A binder for this site on the F5/8 type C domain of human contactin-associated protein-like 4 had to cover exposed aromatic and aliphatic side chains while accommodating the charged and polar groups among them. All structures and binding effects described here were computed, not measured.

Target sequence: CDDPLVSALPQASFSSSSELSSSHGPGFARLNRRDGAGGWSPLVSNKYQWLQIDLGERMEVTAVATQGGYGSSNWVTSYLLMFSDSGWNWKQYRQEDSIWGFSGNANADSVVYYRLQPSIKARFLRFIPLEWNPKGRIGMRIEVFGC

Starting minibinder: MKEKKKKVRKILEKMLEYLEEKKKNLKNLTKEELEEELMYFIEEIEKIDKKYGRIIFAVLRYGPGEEEPPDEKAKKLLKEAKEELA

This is the structural model for those sequences.
């Protein structure tokens, strides 16, 4: 199963720690979209920020993909992926059994894709930026694949 | 590279020792209070490599729920992080 799960979700399914402006909210963080400011950016770019997706029910998640903010210098160069069934009891997804996270984007528009092996079963996902373009800010668009 | 991992691993060891030494004082802390008690160590890791420190911060802040005491969950996570750097 490899269906895009996020592109069909309503804006209410997206949440974040903060947003830079009403045009940078989490609902604009859909992969390949250009609306609003072209992606999510938090109020401040620091280690406290997160972007969250509620899939609505426990689903199998087989892959993730990220972009930066469309038309911007804002992209995340590394991040953690966290998952949960409850929205408050989180586990970290470990790529190759490592806690050290995913390499992210190097520009605003290229899609970086990771297959999750093993896959996860979860309702909630969080993307937690670790590093980002030093000449810009955190900026993200994302897709989650599964069934 | 290997030298950075060694330094980070040593700080993780000190964090684990601190949690055990202060177990009585830390046992009933909230997640936020425990985070503050450990922030010195997290910042020391960030000085060596910002990514490592941010990862330790994130797993401690966002990882444990309310099913387990924060100090015991922190010990588990820090042991796992240490072993992965070995």
């Amino acid at each position: 199963c490899d269906d895009p799960l996020v592109s069909a979700l309503p804006q209410a399914s997206f949440s974040s720690s903060s947003e830079l402006s009403s045009s940078h909210g989490p609902g604009f963080a859909r992969l390949n979209r250009r609306d609003g400011a072209g992606g999510w950016s938090p109020l401040v770019s620091n280690k406290y920020q997160w972007l969250q997706i509620d899939l609505g029910e426990r689903m199998e998640v087989t892959a993730v993909a990220t972009q930066g903010g469309y038309g911007s210098s804002n992209w995340v160069t590394s991040y953690l992926l966290m998952f949960s069934d409850s929205g408050w009891n989180w586990k970290q997804y470990r790529q190759e059994d490592s806690i050290w996270g995913f390499s992210g984007n190097a520009n605003a528009d290229s899609v970086v894709y990771y297959r999750l092996q093993p896959s996860i079963k979860a309702r909630f996902l969080r993307f937690i930026p670790l590093e980002w373009n030093p000449k810009g800010r955190i900026g993200m668009r994302i897709e989650v694949f599964g069934c | 590279m290997k030298e950075k991992k060694k330094k980070v691993r040593k700080i993780l060891e000190k964090m684990l020792e601190y949690l055990e030494e202060k177990k009585k004082n830390l046992k009933n802390l909230t997640k936020e209070e425990l985070e503050e008690e450990l922030m010195y160590f997290i910042e020391e890791i960030e000085k060596i490599d910002k990514k490592y420190g941010r990862i330790i911060f994130a797993v401690l802040r966002y990882g444990p729920g309310e099913e387990e005491p924060p100090d015991e969950k922190a010990k588990k996570l820090l042991k796992e992080a240490k072993e992965e750097l070995a």

In the starting design, the first reference, helix 3 supplied most of the interface. Binder I55, A58 and Y62 covered a hydrophobic patch that included target L80, M82, I128 and L130. Each mutant was built from the reference, the best design up to that point.

The edit P64L replaced a binder loop proline that grazed target N89. The mutant came out ahead in the prediction and became the reference. Leucine also only grazed N89, but binder Y62 gained a backbone hydrogen bond with target W90, suggesting that removing proline let the neighboring chain settle differently.

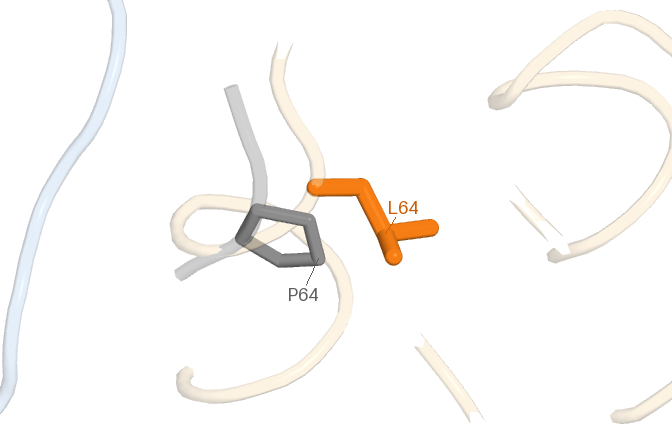
P64L is shown with the old side chain in gray and the new in orange; target residues, blue in other close-ups, are too distant to appear. The close-ups each come from a single predicted structure, whose polar contacts are dashed; the discussion ignores those that don't recur across predictions.

E46Y, G65S and E67T were made together. Binder E46 had formed a salt bridge with target K47, while G65 had brushed target N89 and E67 had hydrogen-bonded to it. This mutant fell far behind in the prediction. It could not be placed reliably on the target, leaving the cause unresolved.

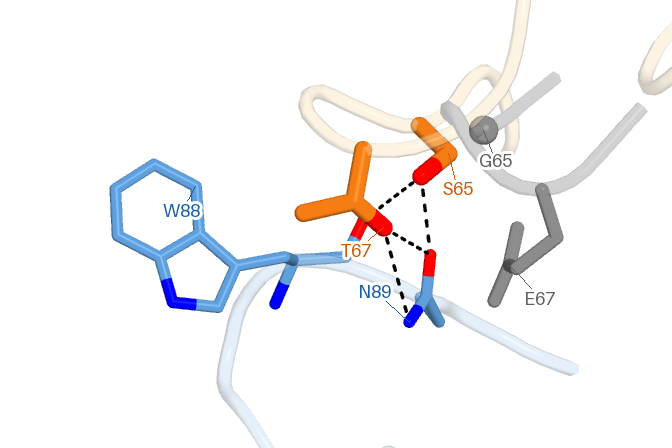
G65S and E67T are shown with target W88 and N89.

The next mutant combined K5F, R54M and Y62M. Binder K5 had skimmed target W100, R54 had contacted target K47, L130 and W132, and Y62 had rested on target W50, M82, W90 and I128. The prediction put it far behind. F5 packed against W100 and M62 kept the tyrosine's partners, but M54 lost W132 and a hydrogen bond to the L130 backbone. Losing either the arginine or the aromatic ring may have been costly.

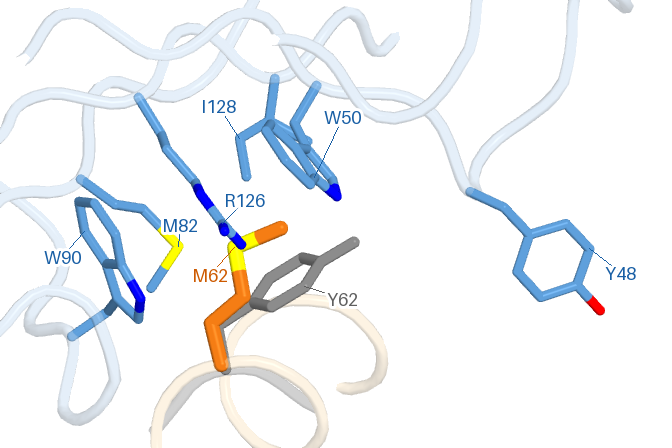
Y62M is shown among target Y48, W50, M82, W90, R126 and I128.

E46Q, Y52L and F57E altered, respectively, the salt-bridge partner of target K47, a ring against target W100, and a ring against target K47 and Y48. The mutant came out far behind in the prediction, with no dependable binding arrangement. Reduced aromatic packing and charge pairing were plausible but inseparable causes.

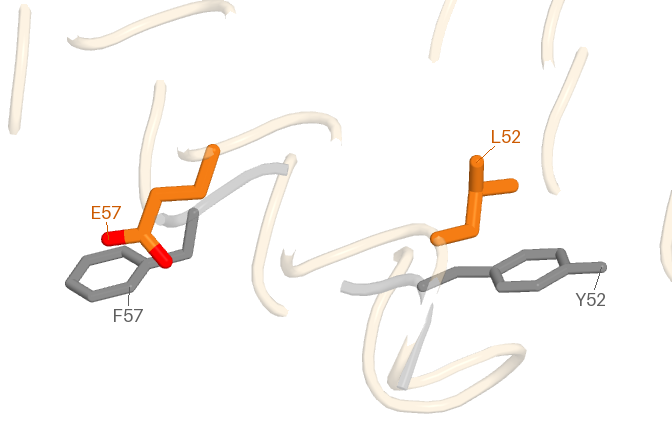
F57E and Y52L are shown with the old binder superimposed on the new pose.

F57D alone replaced the ring that lay against target K47 and Y48. Its predicted standing was about level with the reference, which was retained. Aspartate formed a salt bridge with K47, perhaps offsetting the lost packing.

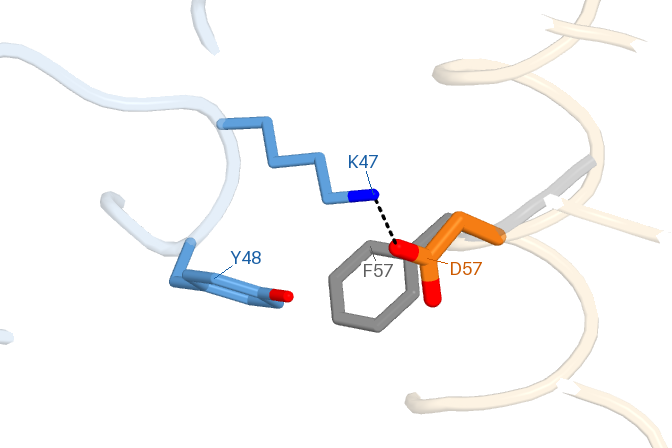
F57D is shown beside target K47 and Y48.

Y52W, I55Y and L64Y followed. Binder Y52 had touched target W100, I55 had covered target L80, W100 and L130, and L64 had scarcely reached target N89. The prediction was essentially unchanged, and the edits were not kept. W52 contacted target I99 and W100, Y55 hydrogen-bonded to target Q92 and R94, and Y64 made a backbone bond with target W90. Losses elsewhere, including the bond from binder K51 to the W100 backbone, may have cancelled these gains.

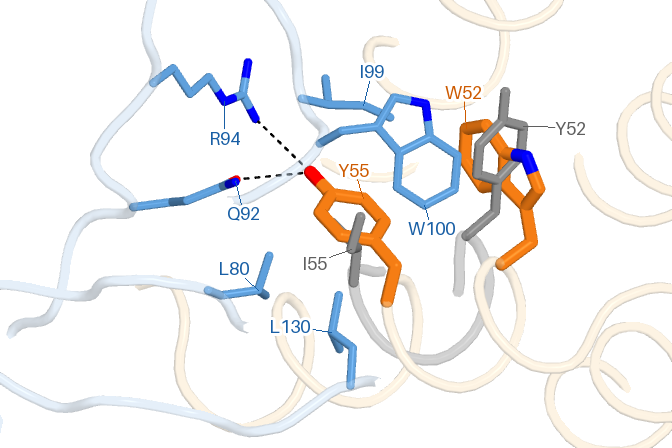
I55Y and Y52W are shown with target L80, Q92, R94, I99, W100 and L130.

Another mutant joined I55Y, on the same hydrophobic patch, with V59Q and E84W. Binder V59 had lightly touched target M82 and Q92, and E84 had lain against target I99. It came out roughly even in the prediction, so the reference stood. Y55 and Q59 hydrogen-bonded to Q92, and W84 met target R94 and I99. Binder Y62, however, lost its hold on target W90, suggesting another even trade.

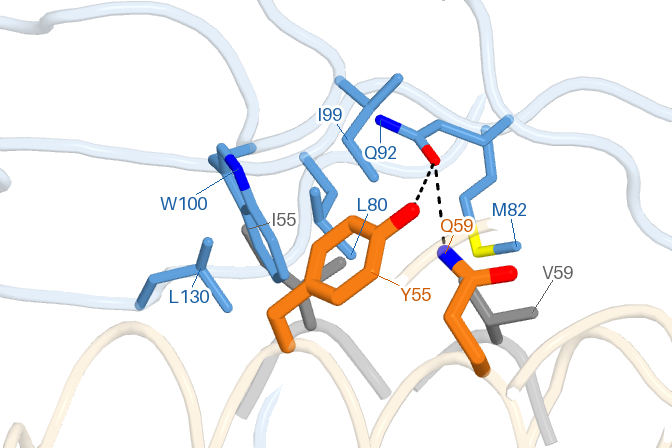
I55Y and V59Q are shown with target L80, M82, Q92, I99, W100 and L130.

L34I, Y40E and K51R came next. Of the replaced residues, only K51 had steadily engaged the target, at L130, E131 and the W100 backbone. This mutant moved ahead in the prediction, and all three edits entered the reference. R51 kept the backbone bond and added packing against W100, a hydrogen bond to target S78 and a salt bridge with E131. Arginine's broad guanidinium group can serve several partners, a plausible advantage here, although the edit was not tested alone.

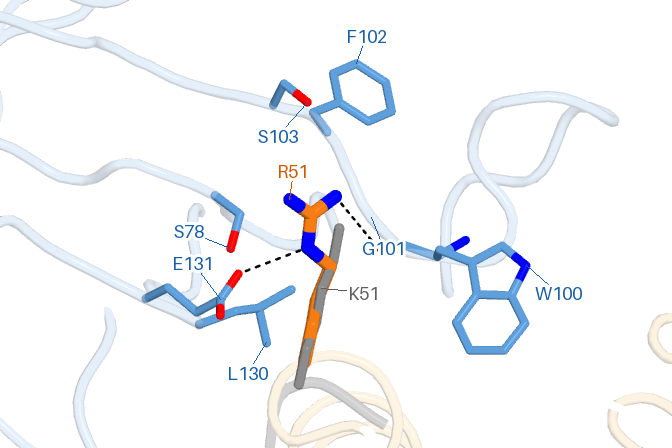
K51R is shown with target residues including S78, W100, L130 and E131.

V59L, G63S and A86S changed a valine against target Q92, a glycine just reaching target W90, and an alanine without a steady partner. The prediction placed this mutant about level, and it was not carried forward. S63 hydrogen-bonded to the W90 backbone, but L59 made only glancing contacts and binder A58 lost target I128, possibly balancing the gain.

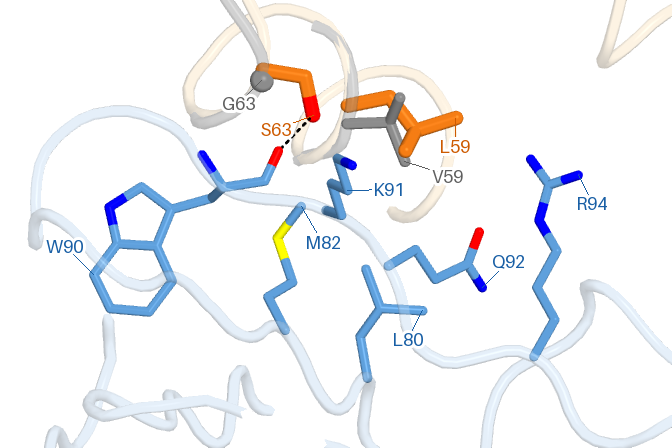
V59L and G63S are shown with target L80, M82, W90, K91, Q92 and R94.

Y52I, A58Y and R61W replaced residues resting on target W100, I128 and Y48, respectively. The mutant landed far behind in the prediction and had no trustworthy placement. Tyrosine may have been too large for the alanine's space, though either accompanying edit could have contributed.

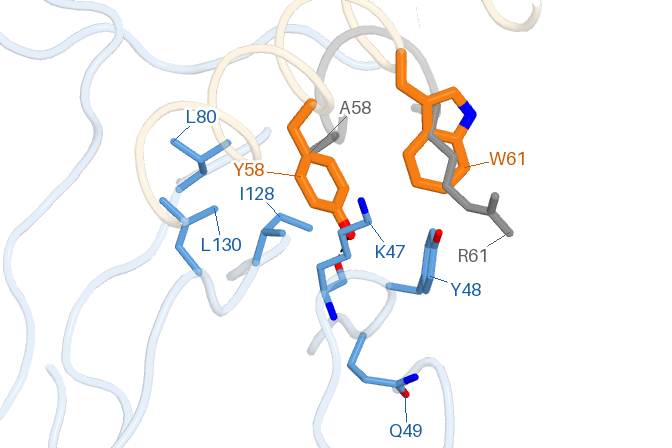
A58Y and R61W are shown with target K47, Y48, Q49, L80, I128 and L130.

D49V, Y52W and E80Q were then combined. Binder D49 and Y52 had both contacted target W100, and E80 had grazed target R94. In the prediction this mutant trailed far behind, and its position on the target was uncertain. Because Y52W had been tolerated in another combination, the loss of the acidic side chains was a possible, unproven cause.

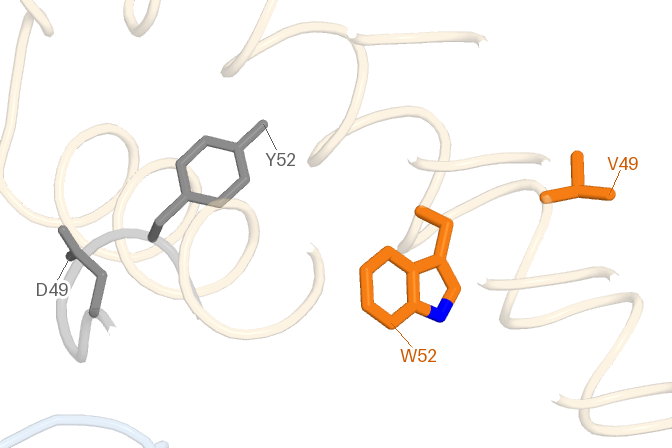
Y52W and D49V are shown with the old binder overlaid on the new pose.

R61I alone exchanged the arginine lying against target Y48. It came out behind in the prediction. Isoleucine found no steady partner, and binder R51, A58 and L85 each lost some packing. The shorter, branched side chain probably could not reach the Y48 ring.

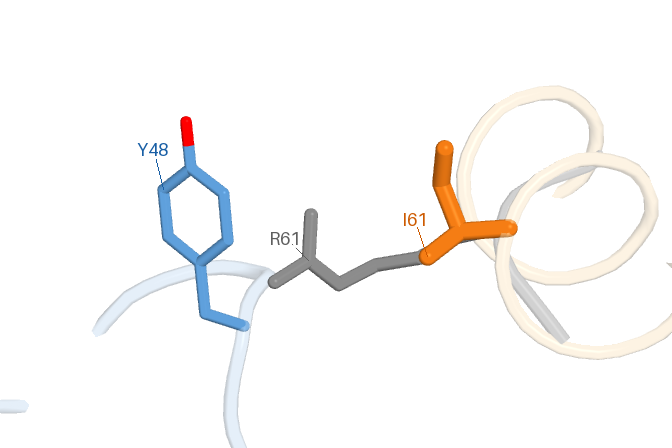
R61I is shown with target Y48.

R51W replaced the arginine that engaged target S78, W100, L130 and E131. The prediction left this mutant far behind. Tryptophan lay against target S78 and G101 without the former hydrogen bonds or salt bridge, suggesting that the position suited a flexible, positively charged donor.

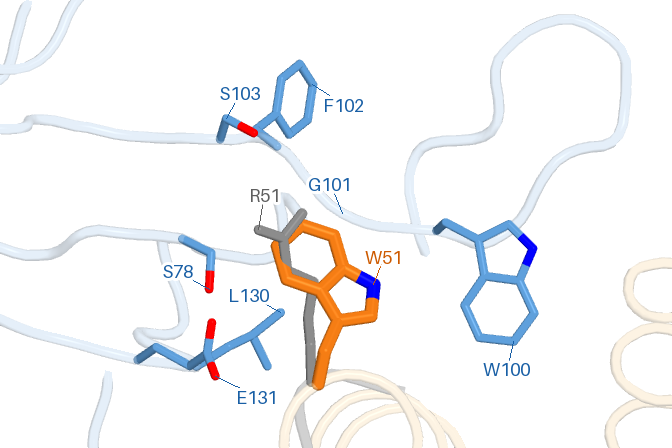
R51W is shown with target residues including S78, W100, G101 and E131.

V59L and G63S, at the positions touching target Q92 and W90, were tried again with K79E, whose lysine had no steady target contact. This mutant came out ahead in the prediction and became the reference. L59 packed against Q92, S63 bonded to the W90 backbone, and E79 had no steady partner. It differed from the earlier V59L and G63S mutant only in carrying K79E instead of A86S, so direct contacts did not readily explain the advantage.

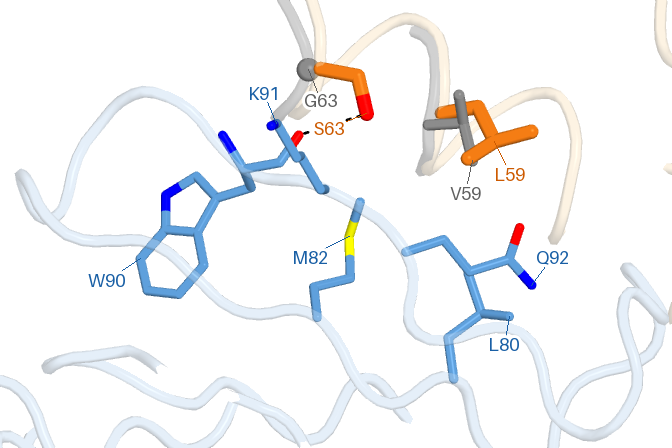
V59L and G63S are shown with target L80, M82, W90, K91 and Q92.

That mutant was the best overall and carried L34I, Y40E, K51R, V59L, G63S, P64L and K79E. It finished far ahead of the start in the prediction, with an interface modelled at moderate confidence.

Final sequence: MKEKKKKVRKILEKMLEYLEEKKKNLKNLTKEEIEEELMEFIEEIEKIDKRYGRIIFALLRYSLGEEEPPDEKAKKLLEEAKEELA

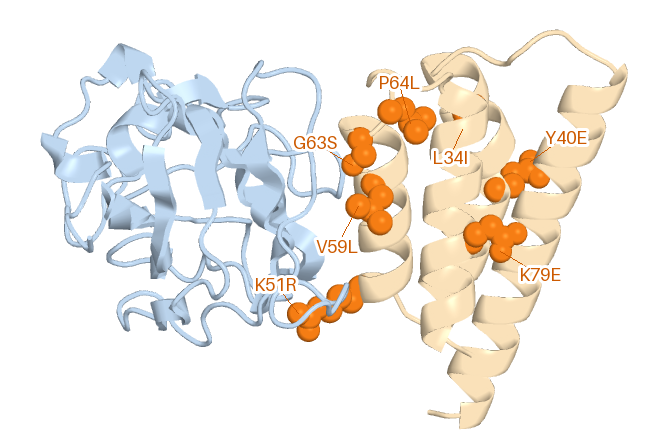
The final complex is shown with the target in pale blue, the binder in pale orange and side chains differing from the start as orange spheres.

The predictions favored a binder whose helix 3 combined hydrophobic packing with hydrogen bonds to the target backbone. Single edits gave the clearest support to arginine at binder position 51, beside target S78, W100 and E131, and at position 61, against target Y48. The best design also kept aromatic Y52 and Y62, aliphatic I55 and small A58 on the hydrophobic surface, with R54 bonded to the backbone of target L130, although these positions were edited only in combinations. Leucine was preferred to proline at 64, serine at 63 could bond to target W90, and position 57 accepted phenylalanine or aspartate. The predictions disfavored tryptophan at 51, isoleucine at 61 and most combinations that replaced several established contacts at once, and added hydrogen bonds did not reliably help when other contacts were lost.